Side-chain mutations in a minibinder against a DUF2958 domain-containing protein

The target was a DUF2958 domain-containing protein, possibly represented by just one of its domains. Its binding site consisted of β-strands and neighbouring loops, with a small helical contribution, and displayed aromatic, aliphatic and acidic side chains.

Target sequence: MQLITDEIRRQLPPLYTTENTSDPVAWVKYFTPDSSWTWYAAEFDGQDTFFGLVQGLEEELGYFSLAELQQARGPSGLPIERDLHFQPTPLSQLRQRIRT

Starting sequence of the 94-residue binder: QGKSESKLKKKLRRRADLLYLKIRFLMNMQISSEQMLEEREARIAAAAGNPAEQAELEFQKAFYKARKERSMKRFRKDIRRDFRKLQALAEELQ

Computed backbone of the complex, before any changes:
């Protein structure tokens, strides 16, 4: 499955675009079909680096790699998929409150 | 002029506040990641004899570790970038 498309590249703003935004929008969701990891991307550098919300062993804002997502295989050997039904959603609606 | 200096001082303060928040975030990230990796190692040891559970726990540990290291490395670059911008603004104010 293609994790990044021309439409997604057009929708995702560059890194640092939302650094002064209180509630950035996630434009794309990736997930592990054979585990419990989810990624919501809010920014992309056009090549490899996303910034967004990661829900795995814990929930946090951070950076993640397109190449890593493309190469990753879950515990049953399944690749990471893109949620084709995901609608752009503010991060506040996707996460629990993060302590600072 | 006073207006230009006032705008520069506000911009300097804003950037310093953002830098401080990023440093705090990175410190918390490092502490929490060390605690999480220790917990994962303990759970892997406790899952001896259950290959399916061990495979999931090893995947989670390895993927979490690699991603965290890359994310923290990137945040360190962000802090250096923001610090250089802060220095440039401070020089402008003299």
């Amino acid at each position: 499955m293609q994790l990044i498309t021309d439409e997604i590249r057009r929708q995702l703003p560059p890194l640092y675009t939302t650094e002064n935004t209180s509630d950035p929008v996630a434009w794309v969701k990736y997930f592990t079909p054979d585990s419990s990891w989810t990624w919501y991307a809010a920014e992309f550098d056009g090549q490899d680096t996303f910034f967004g919300l990661v829900q795995g062993l814990e929930e946090e804002l951070g950076y993640f790699s397109l190449a890593e997502l493309q190469q990753a295989r879950g515990p049953s050997g399944l690749p990471i998929e893109r949620d084709l039904h995901f609608q752009p959603t503010p991060l506040s609606q996707l996460r629990q409150r993060i302590r600072t | 002029q006073g207006k230009s200096e006032s705008k520069l001082k506000k911009k300097l303060r804003r950037r310093a506040d953002l830098l401080y928040l990023k440093i705090r975030f990175l410190m918390n990230m490092q502490i929490s990641s060390e605690q999480m990796l220790e917990e994962r190692e303990a759970r892997i040891a406790a899952a001896a004899g259950n290959p399916a559970e061990q495979a999931e726990l090893e995947f989670q540990k390895a993927f979490y570790k690699a991603r965290k290291e890359r994310s923290m490395k990137r945040f360190r670059k962000d802090i250096r970038r923001d610090f250089r911008k802060l220095q440039a603004l401070a020089e402008e104010l003299q």

All structures and effects on binding were computed rather than measured. Each candidate was made from the best design so far, termed the working design, and compared with it. Mutations always refer to the binder, whose second helix initially supplied most of the interface.

(1) Y64D/D78K replaced Tyr64, which lay against target Trp37, Leu57 and Glu58, and Asp78, which hydrogen-bonded to target Tyr16 and Tyr63. The pair was predicted to be detrimental to binding and was discarded. No reliable complex emerged. Aspartate may have been repelled by target Glu58, although Lys78 could also have contributed.

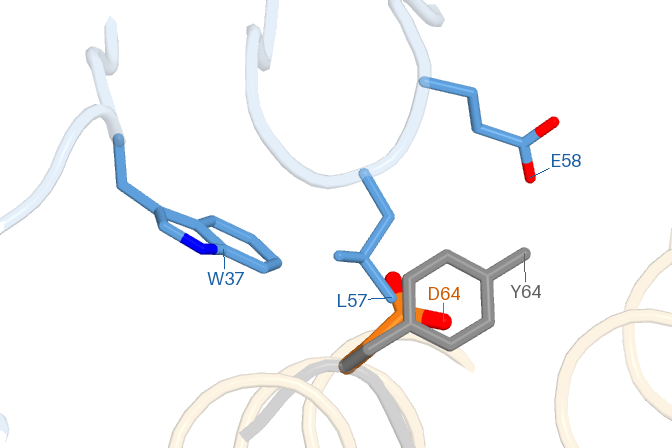
Y64D near target Trp37, Leu57 and Glu58, with the old side chain gray, the new one orange and target residues blue. In every panel, a dashed line is a polar contact in that particular model; the text follows the consensus of the predictions, so the two can differ.

(2) R14I/E56R altered Arg14, which had no steady target contact, and Glu56, which grazed target Ser35 and Pro75. Predicted affinity did not depart from that of the working design, which was retained. Ile14 made no steady contact and Arg56 only brushed target Pro75, suggesting that both positions were peripheral.

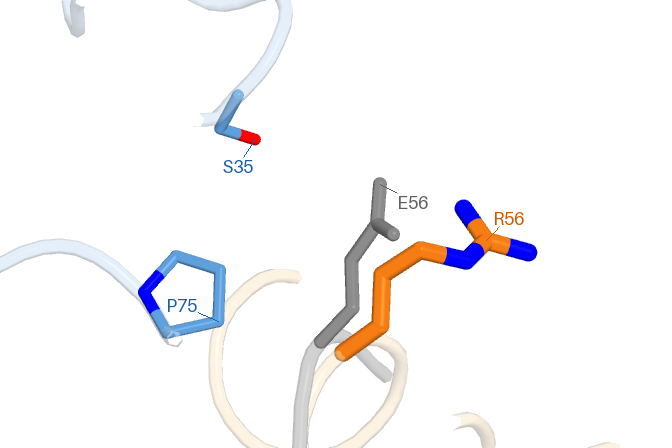
E56R with target Ser35 and Pro75.

(3) M29Y/S32T changed Met29, in marginal contact with target Glu60, and Ser32, which had no stable partner. The candidate was predicted to bind less strongly and was dropped. Neither new residue gained a contact. Packing shifted elsewhere, with binder Arg67 leaving target Phe64 and binder Ser71 loosening against target Tyr63, but the cause was unclear.

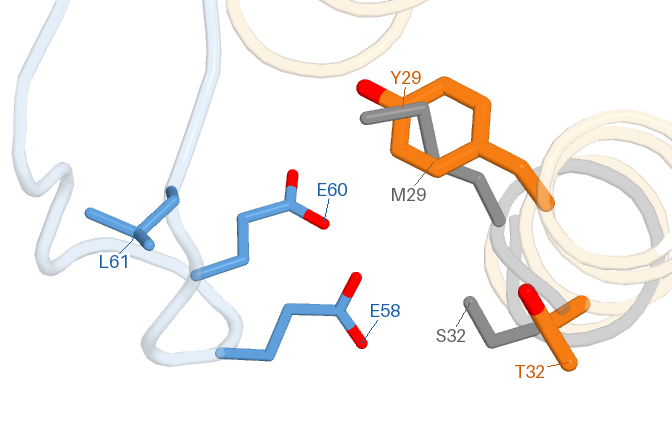
M29Y/S32T with target Glu58, Glu60 and Leu61.

(4) R14H/R74I replaced the uninvolved Arg14 together with Arg74, which hydrogen-bonded to target Tyr16 and rested on target Tyr63. Modelled binding paralleled that of the working design, so neither mutation was kept. His14 found no partner, while Ile74 packed against target Thr49 and Tyr63. The arginine's hydrogen bond thus appeared dispensable.

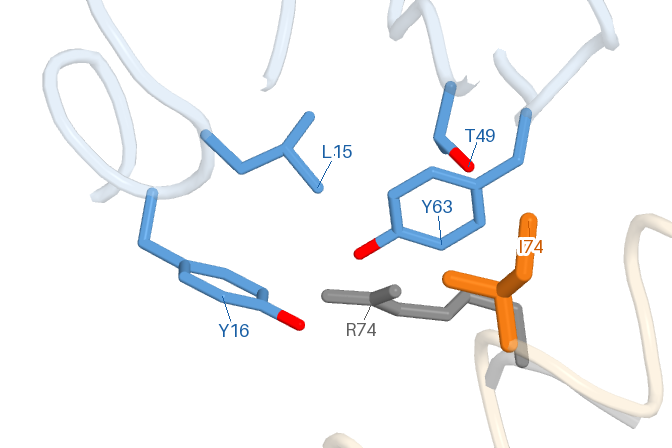
R74I with target Leu15, Tyr16, Thr49 and Tyr63.

(5) K68R/S71M altered Lys68, salt-bridged to target Glu58 and Glu60, and Ser71, hydrogen-bonded to the backbone of target Tyr63. The pair was expected to be strongly detrimental to binding and was rejected. The binder could not be placed with confidence. Since arginine preserved the charge, the likelier cause was methionine, which lacks the hydroxyl and needs more room beside the strand.

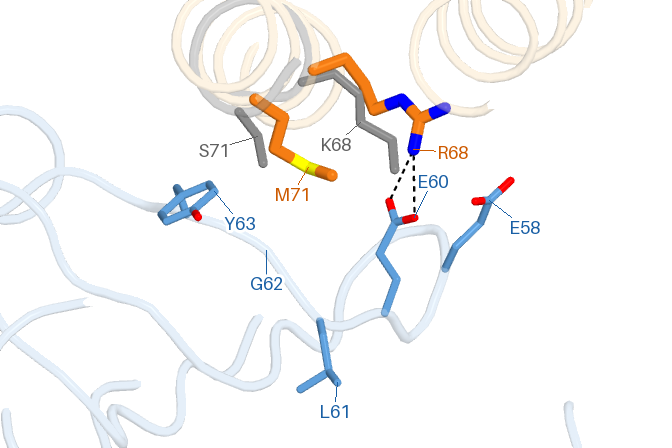
K68R/S71M with target Glu58, Glu60, Leu61, Gly62 and Tyr63.

(6) R14E/D78V reversed the charge of Arg14, which had no steady contact, and removed the hydrogen bonds from Asp78 to target Tyr16 and Tyr63. Predicted affinity declined, and the working design stood. No dependable pose was found. Branched valine may have fitted poorly between the tyrosines, or Glu14 may have been unfavourable near an acidic target.

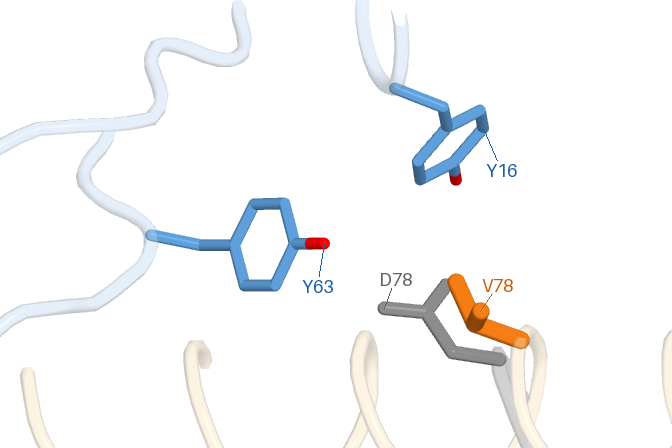
D78V with target Tyr16 and Tyr63.

(7) A55P/F59D replaced Ala55, which skimmed target Pro75, and Phe59, which lay against target Ser35 and the Arg73–Pro75 loop. The candidate was predicted to bind far less strongly and was discarded. Its placement was uncertain. Either mutation could have been responsible, since proline disrupts helices and aspartate cannot reproduce the packing of an aromatic ring.

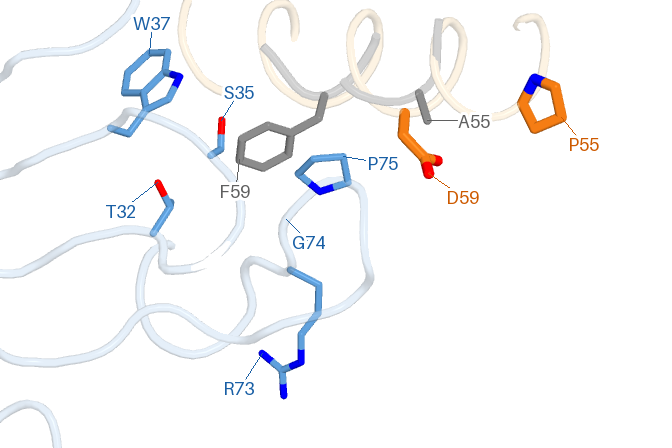
A55P/F59D, superposed on the earlier design's pose, with target Thr32, Ser35, Trp37, Arg73, Gly74 and Pro75.

(8) M36I/Q60L changed Met36 and Gln60, which contacted target Leu57 from different helices. In the prediction, binding underperformed the working design by a wide margin, and the pair was dropped. No trustworthy complex formed. Two branched side chains may have fitted around target Leu57 less well than the flexible originals.

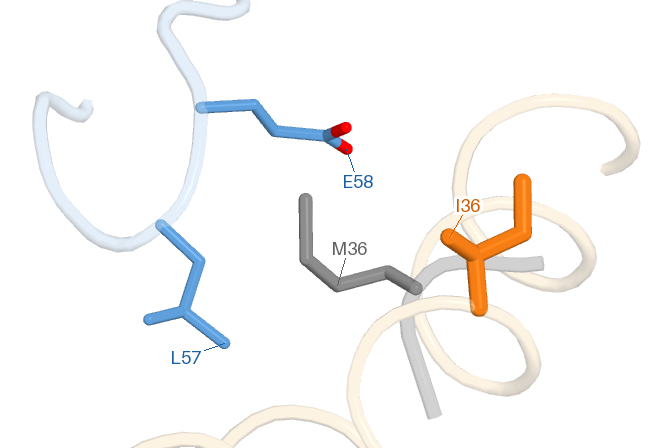
M36I, superposed on the earlier design's pose, with target Leu57 and Glu58.

(9) M29L/Y64Q replaced Met29, at the fringe of target Glu60, and Tyr64, which touched target Trp37 and Leu57 and hydrogen-bonded to Glu58. The pair was predicted to be neutral for binding and was not adopted. Leu29 remained marginal. Gln64 lost the target Glu58 contact but still packed against Trp37 and Leu57, suggesting that an aromatic ring was not essential there.

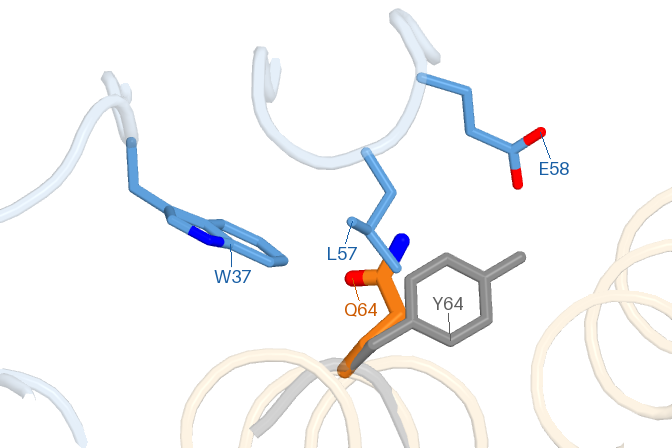
Y64Q with target Trp37, Leu57 and Glu58.

(10) F59W/Y64I enlarged Phe59, on the target's Arg73–Pro75 loop, and replaced Tyr64, beside target Trp37, Leu57 and Glu58. Computed affinity fell steeply, leaving the working design unchanged. There was no credible pose. Isoleucine, branched close to the backbone, may have lacked the reach of tyrosine or glutamine, but its effect was not separated from that of Trp59.

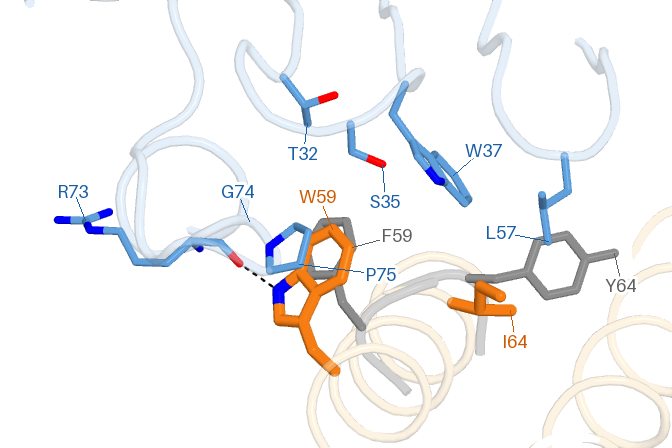
F59W/Y64I with target Thr32, Ser35, Trp37, Leu57, Arg73, Gly74 and Pro75.

(11) F59W/S71D combined the same enlargement against the target loop with replacement of Ser71, the partner of the target Tyr63 backbone. The candidate was expected to bind less strongly and was set aside. Its binding mode was unresolved. Aspartate may have been ill-suited to a close backbone contact on an acidic surface, though the tryptophan again confounded the comparison.

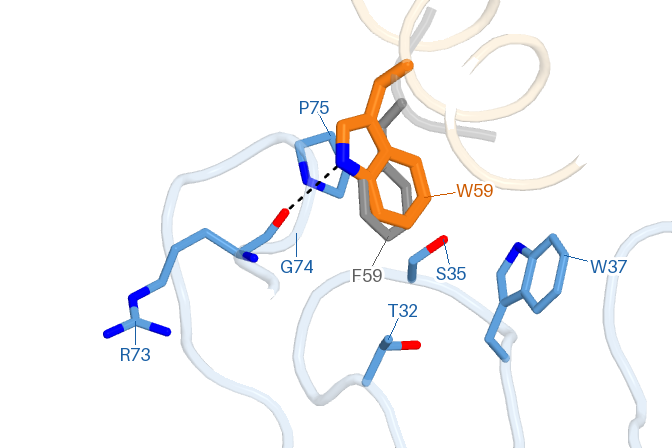
F59W with target Thr32, Ser35, Trp37, Arg73, Gly74 and Pro75.

(12) Y64K/R81M removed the Tyr64 contacts with target Trp37, Leu57 and Glu58, and replaced Arg81, which lay on target Tyr16 and paired with Glu19. Modelled binding fell far short of the working design, and the pair was rejected. No pose was well supported. Both charged residues tried at position 64 had accompanied predicted losses, hinting that its partly hydrophobic surroundings disfavoured charge.

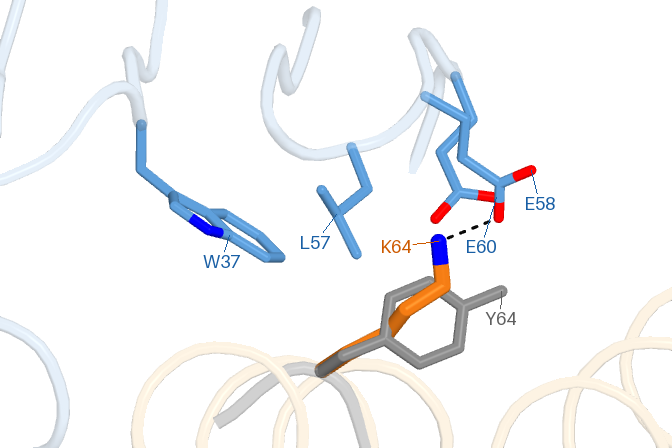
Y64K with target Trp37, Leu57, Glu58 and Glu60.

(13) F63L/R70K altered Phe63, seated against target Trp37, Trp39 and Ala72, and Arg70, salt-bridged to target Glu68. The pair was predicted to be strongly detrimental to binding and was discarded. The complex became uncertain. Lysine kept the positive charge, so the more plausible explanation was that leucine underfilled the space beside the tryptophans.

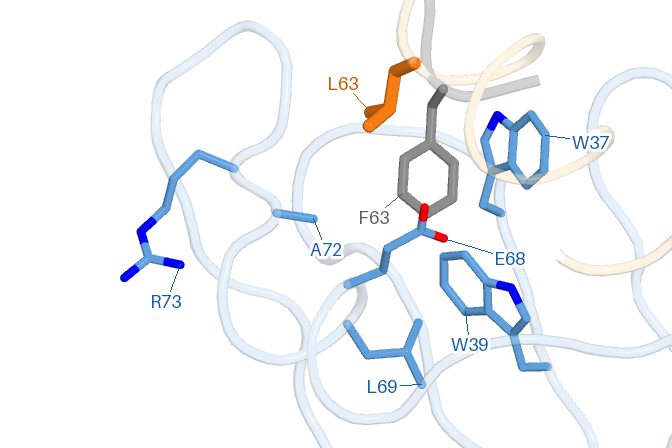
F63L, superposed on the earlier design's pose, with target Trp37, Trp39, Glu68, Leu69, Ala72 and Arg73.

(14) F59W/R81H replaced Phe59, against target Ser35 and Arg73–Pro75, and Arg81, against target Tyr16 and Glu19. Predicted affinity improved, and this candidate became the working design. Trp59 kept the earlier packing, reached target Trp37 and hydrogen-bonded to the backbone of target Arg73, whereas His81 had no steady contact. The larger ring and its NH donor probably supplied the gain, which would implicate the accompanying mutations in candidates 10 and 11.

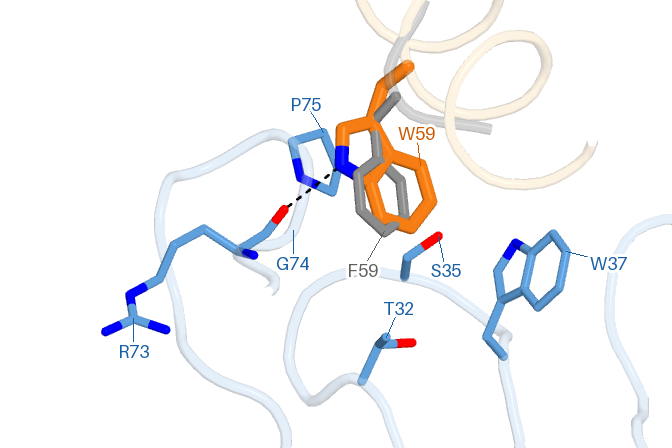
F59W with target Thr32, Ser35, Trp37, Arg73, Gly74 and Pro75.

(15) W59L/A66N replaced the new Trp59, spanning target Ser35, Trp37 and Arg73–Pro75, and Ala66, which grazed target Glu68. The candidate was predicted to bind much less strongly and was dropped. It had no reliable pose. Leucine offered neither a broad ring nor a hydrogen-bond donor, and asparagine may also have weakened the helix.

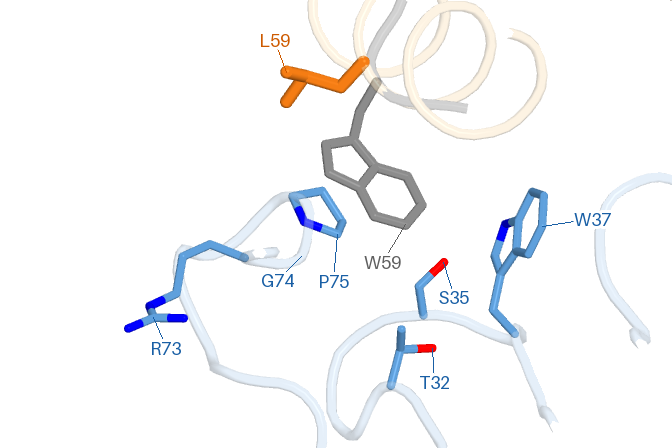
W59L, superposed on the earlier design's pose, with target Thr32, Ser35, Trp37, Arg73, Gly74 and Pro75.

(16) Q60L/F75L changed Gln60, against target Leu57, and Phe75, which covered target Gly62 and Tyr63. Computed binding underperformed the working design, which was kept. The binder shifted: Leu60 met target Trp37 instead, and Leu75 only skimmed the strand. Binder Arg40 and Phe63 lost target Leu57 and Ala72, respectively. Despite new contacts near target Glu19 and Asn20, the leucines apparently seated the binder less well.

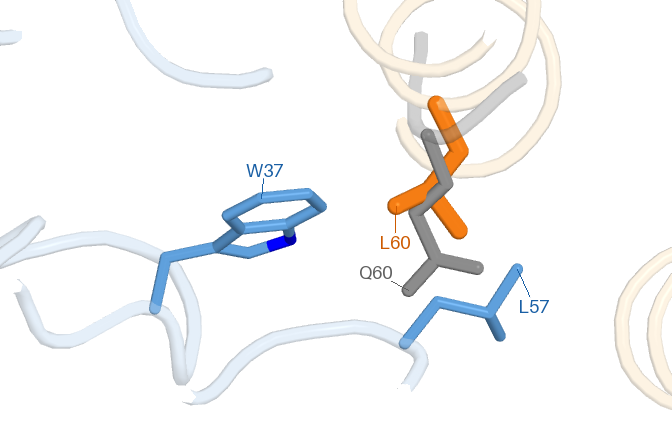
Q60L with target Trp37 and Leu57.

(17) L18F/R74E altered Leu18, which touched target Glu19, and Arg74, beside target Tyr16 and Tyr63. The pair was expected to be highly detrimental to binding and was rejected. No convincing complex was obtained. Because isoleucine had been tolerated at position 74, the added negative charge or the bulk of Phe18 was a likelier cause than loss of arginine.

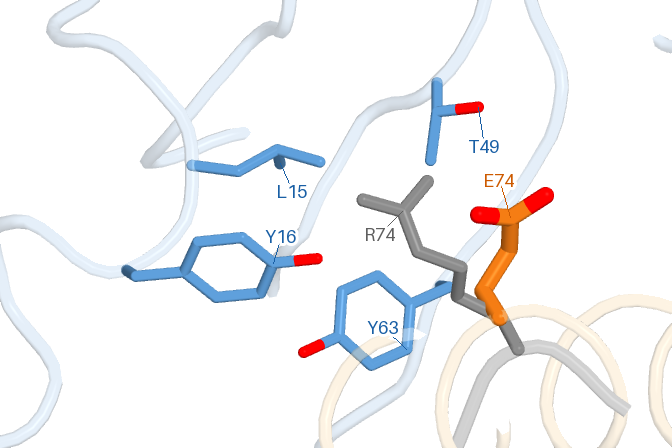
R74E with target Leu15, Tyr16, Thr49 and Tyr63.

(18) R67Q/D78A replaced Arg67, which contacted target Val54, Glu60 and the Tyr63 backbone, and Asp78, hydrogen-bonded to target Tyr16 and Tyr63. Predicted affinity rose, and both mutations entered the working design. Gln67 packed against target Trp37, while Ala78 and binder His81 rested on target Tyr16. Neutral glutamine may have suited the aromatic centre, and alanine may have fitted where lysine and valine did not, but neither effect was isolated.

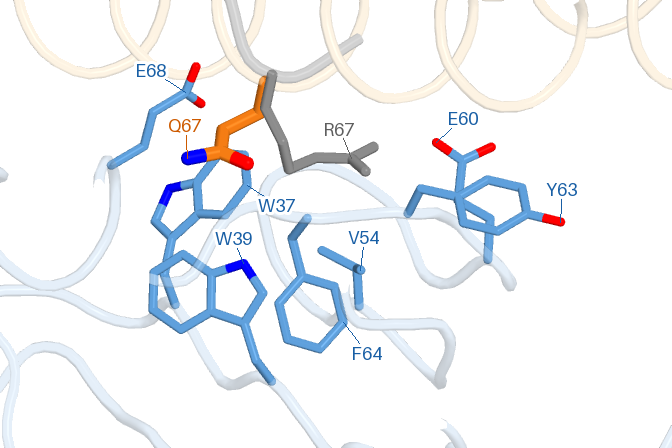
R67Q with target Trp37, Trp39, Val54, Glu60, Tyr63, Phe64 and Glu68.

(19) S32R/R74G changed Ser32, by then grazing target Glu58, and Arg74, which lay against target Thr49 and Tyr63 and hydrogen-bonded to the former. The candidate was predicted to bind far more strongly and was adopted. Arg32 formed salt bridges with target Glu58 and Glu60, while Gly74 scarcely reached target Tyr63. Binder Gln67 gained a hydrogen bond to target Trp39 and packing against Val54. Better charge complementarity was a plausible reason, although removing bulk at position 74 may also have let the helix settle.

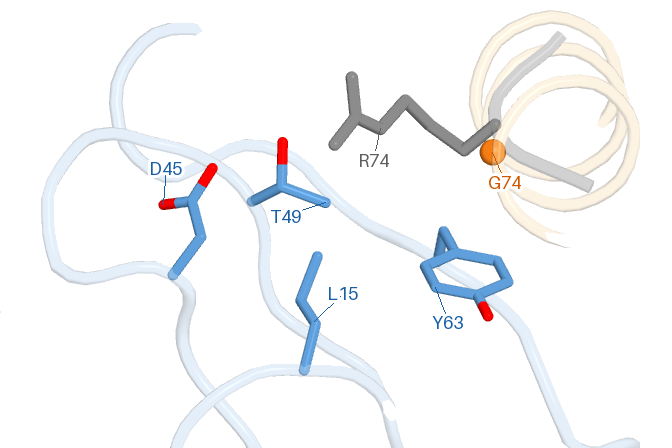
R74G with target Leu15, Asp45, Thr49 and Tyr63.

The best design overall carried S32R/F59W/R67Q/R74G/D78A/R81H. It had a confidently modelled interface and was predicted to bind far better than the starting design.

Final sequence: QGKSESKLKKKLRRRADLLYLKIRFLMNMQIRSEQMLEEREARIAAAAGNPAEQAELEWQKAFYKAQKERSMKGFRKAIRHDFRKLQALAEELQ

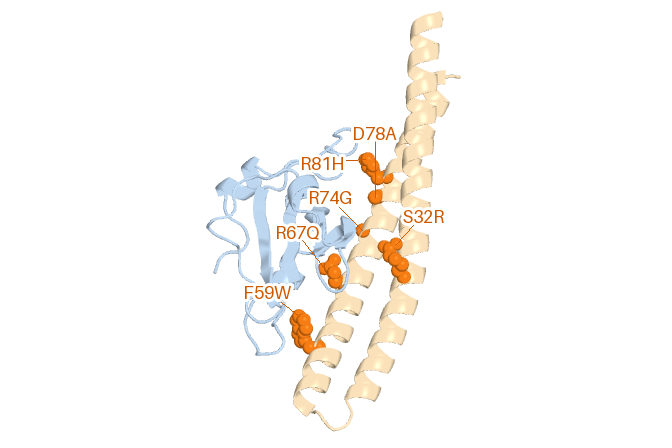
The final complex, with the target pale blue, the binder pale orange and side chains that differ from the start shown as orange spheres.

Taken together, the predictions favoured an aromatic core on the binder's second helix: tryptophan at 59 against the target's Arg73–Pro75 loop, phenylalanine at 63 beside target Trp37 and Trp39, and phenylalanine at 75 over target Tyr63. Uncharged polar residues suited the positions between them, with glutamine at 60 and 67 hydrogen-bonding near the target tryptophans, tyrosine or glutamine at 64, and serine at 71 against the target backbone. Binder Met36 and Arg40 covered target Leu57.

Positive charge was favoured where it met target carboxylates, with binder Arg32 and Lys68 facing Glu58 and Glu60, Arg70 facing Glu68, and Arg15 and Lys22 facing Glu19. Small residues sufficed at binder positions 74 and 78. The predictions argued against replacing the core aromatics with leucine, adding acidic residues along the contact face, placing charge at 64 or bulk at 71, and introducing proline into the helix. Because every candidate carried two mutations, these preferences for individual positions remained inferences.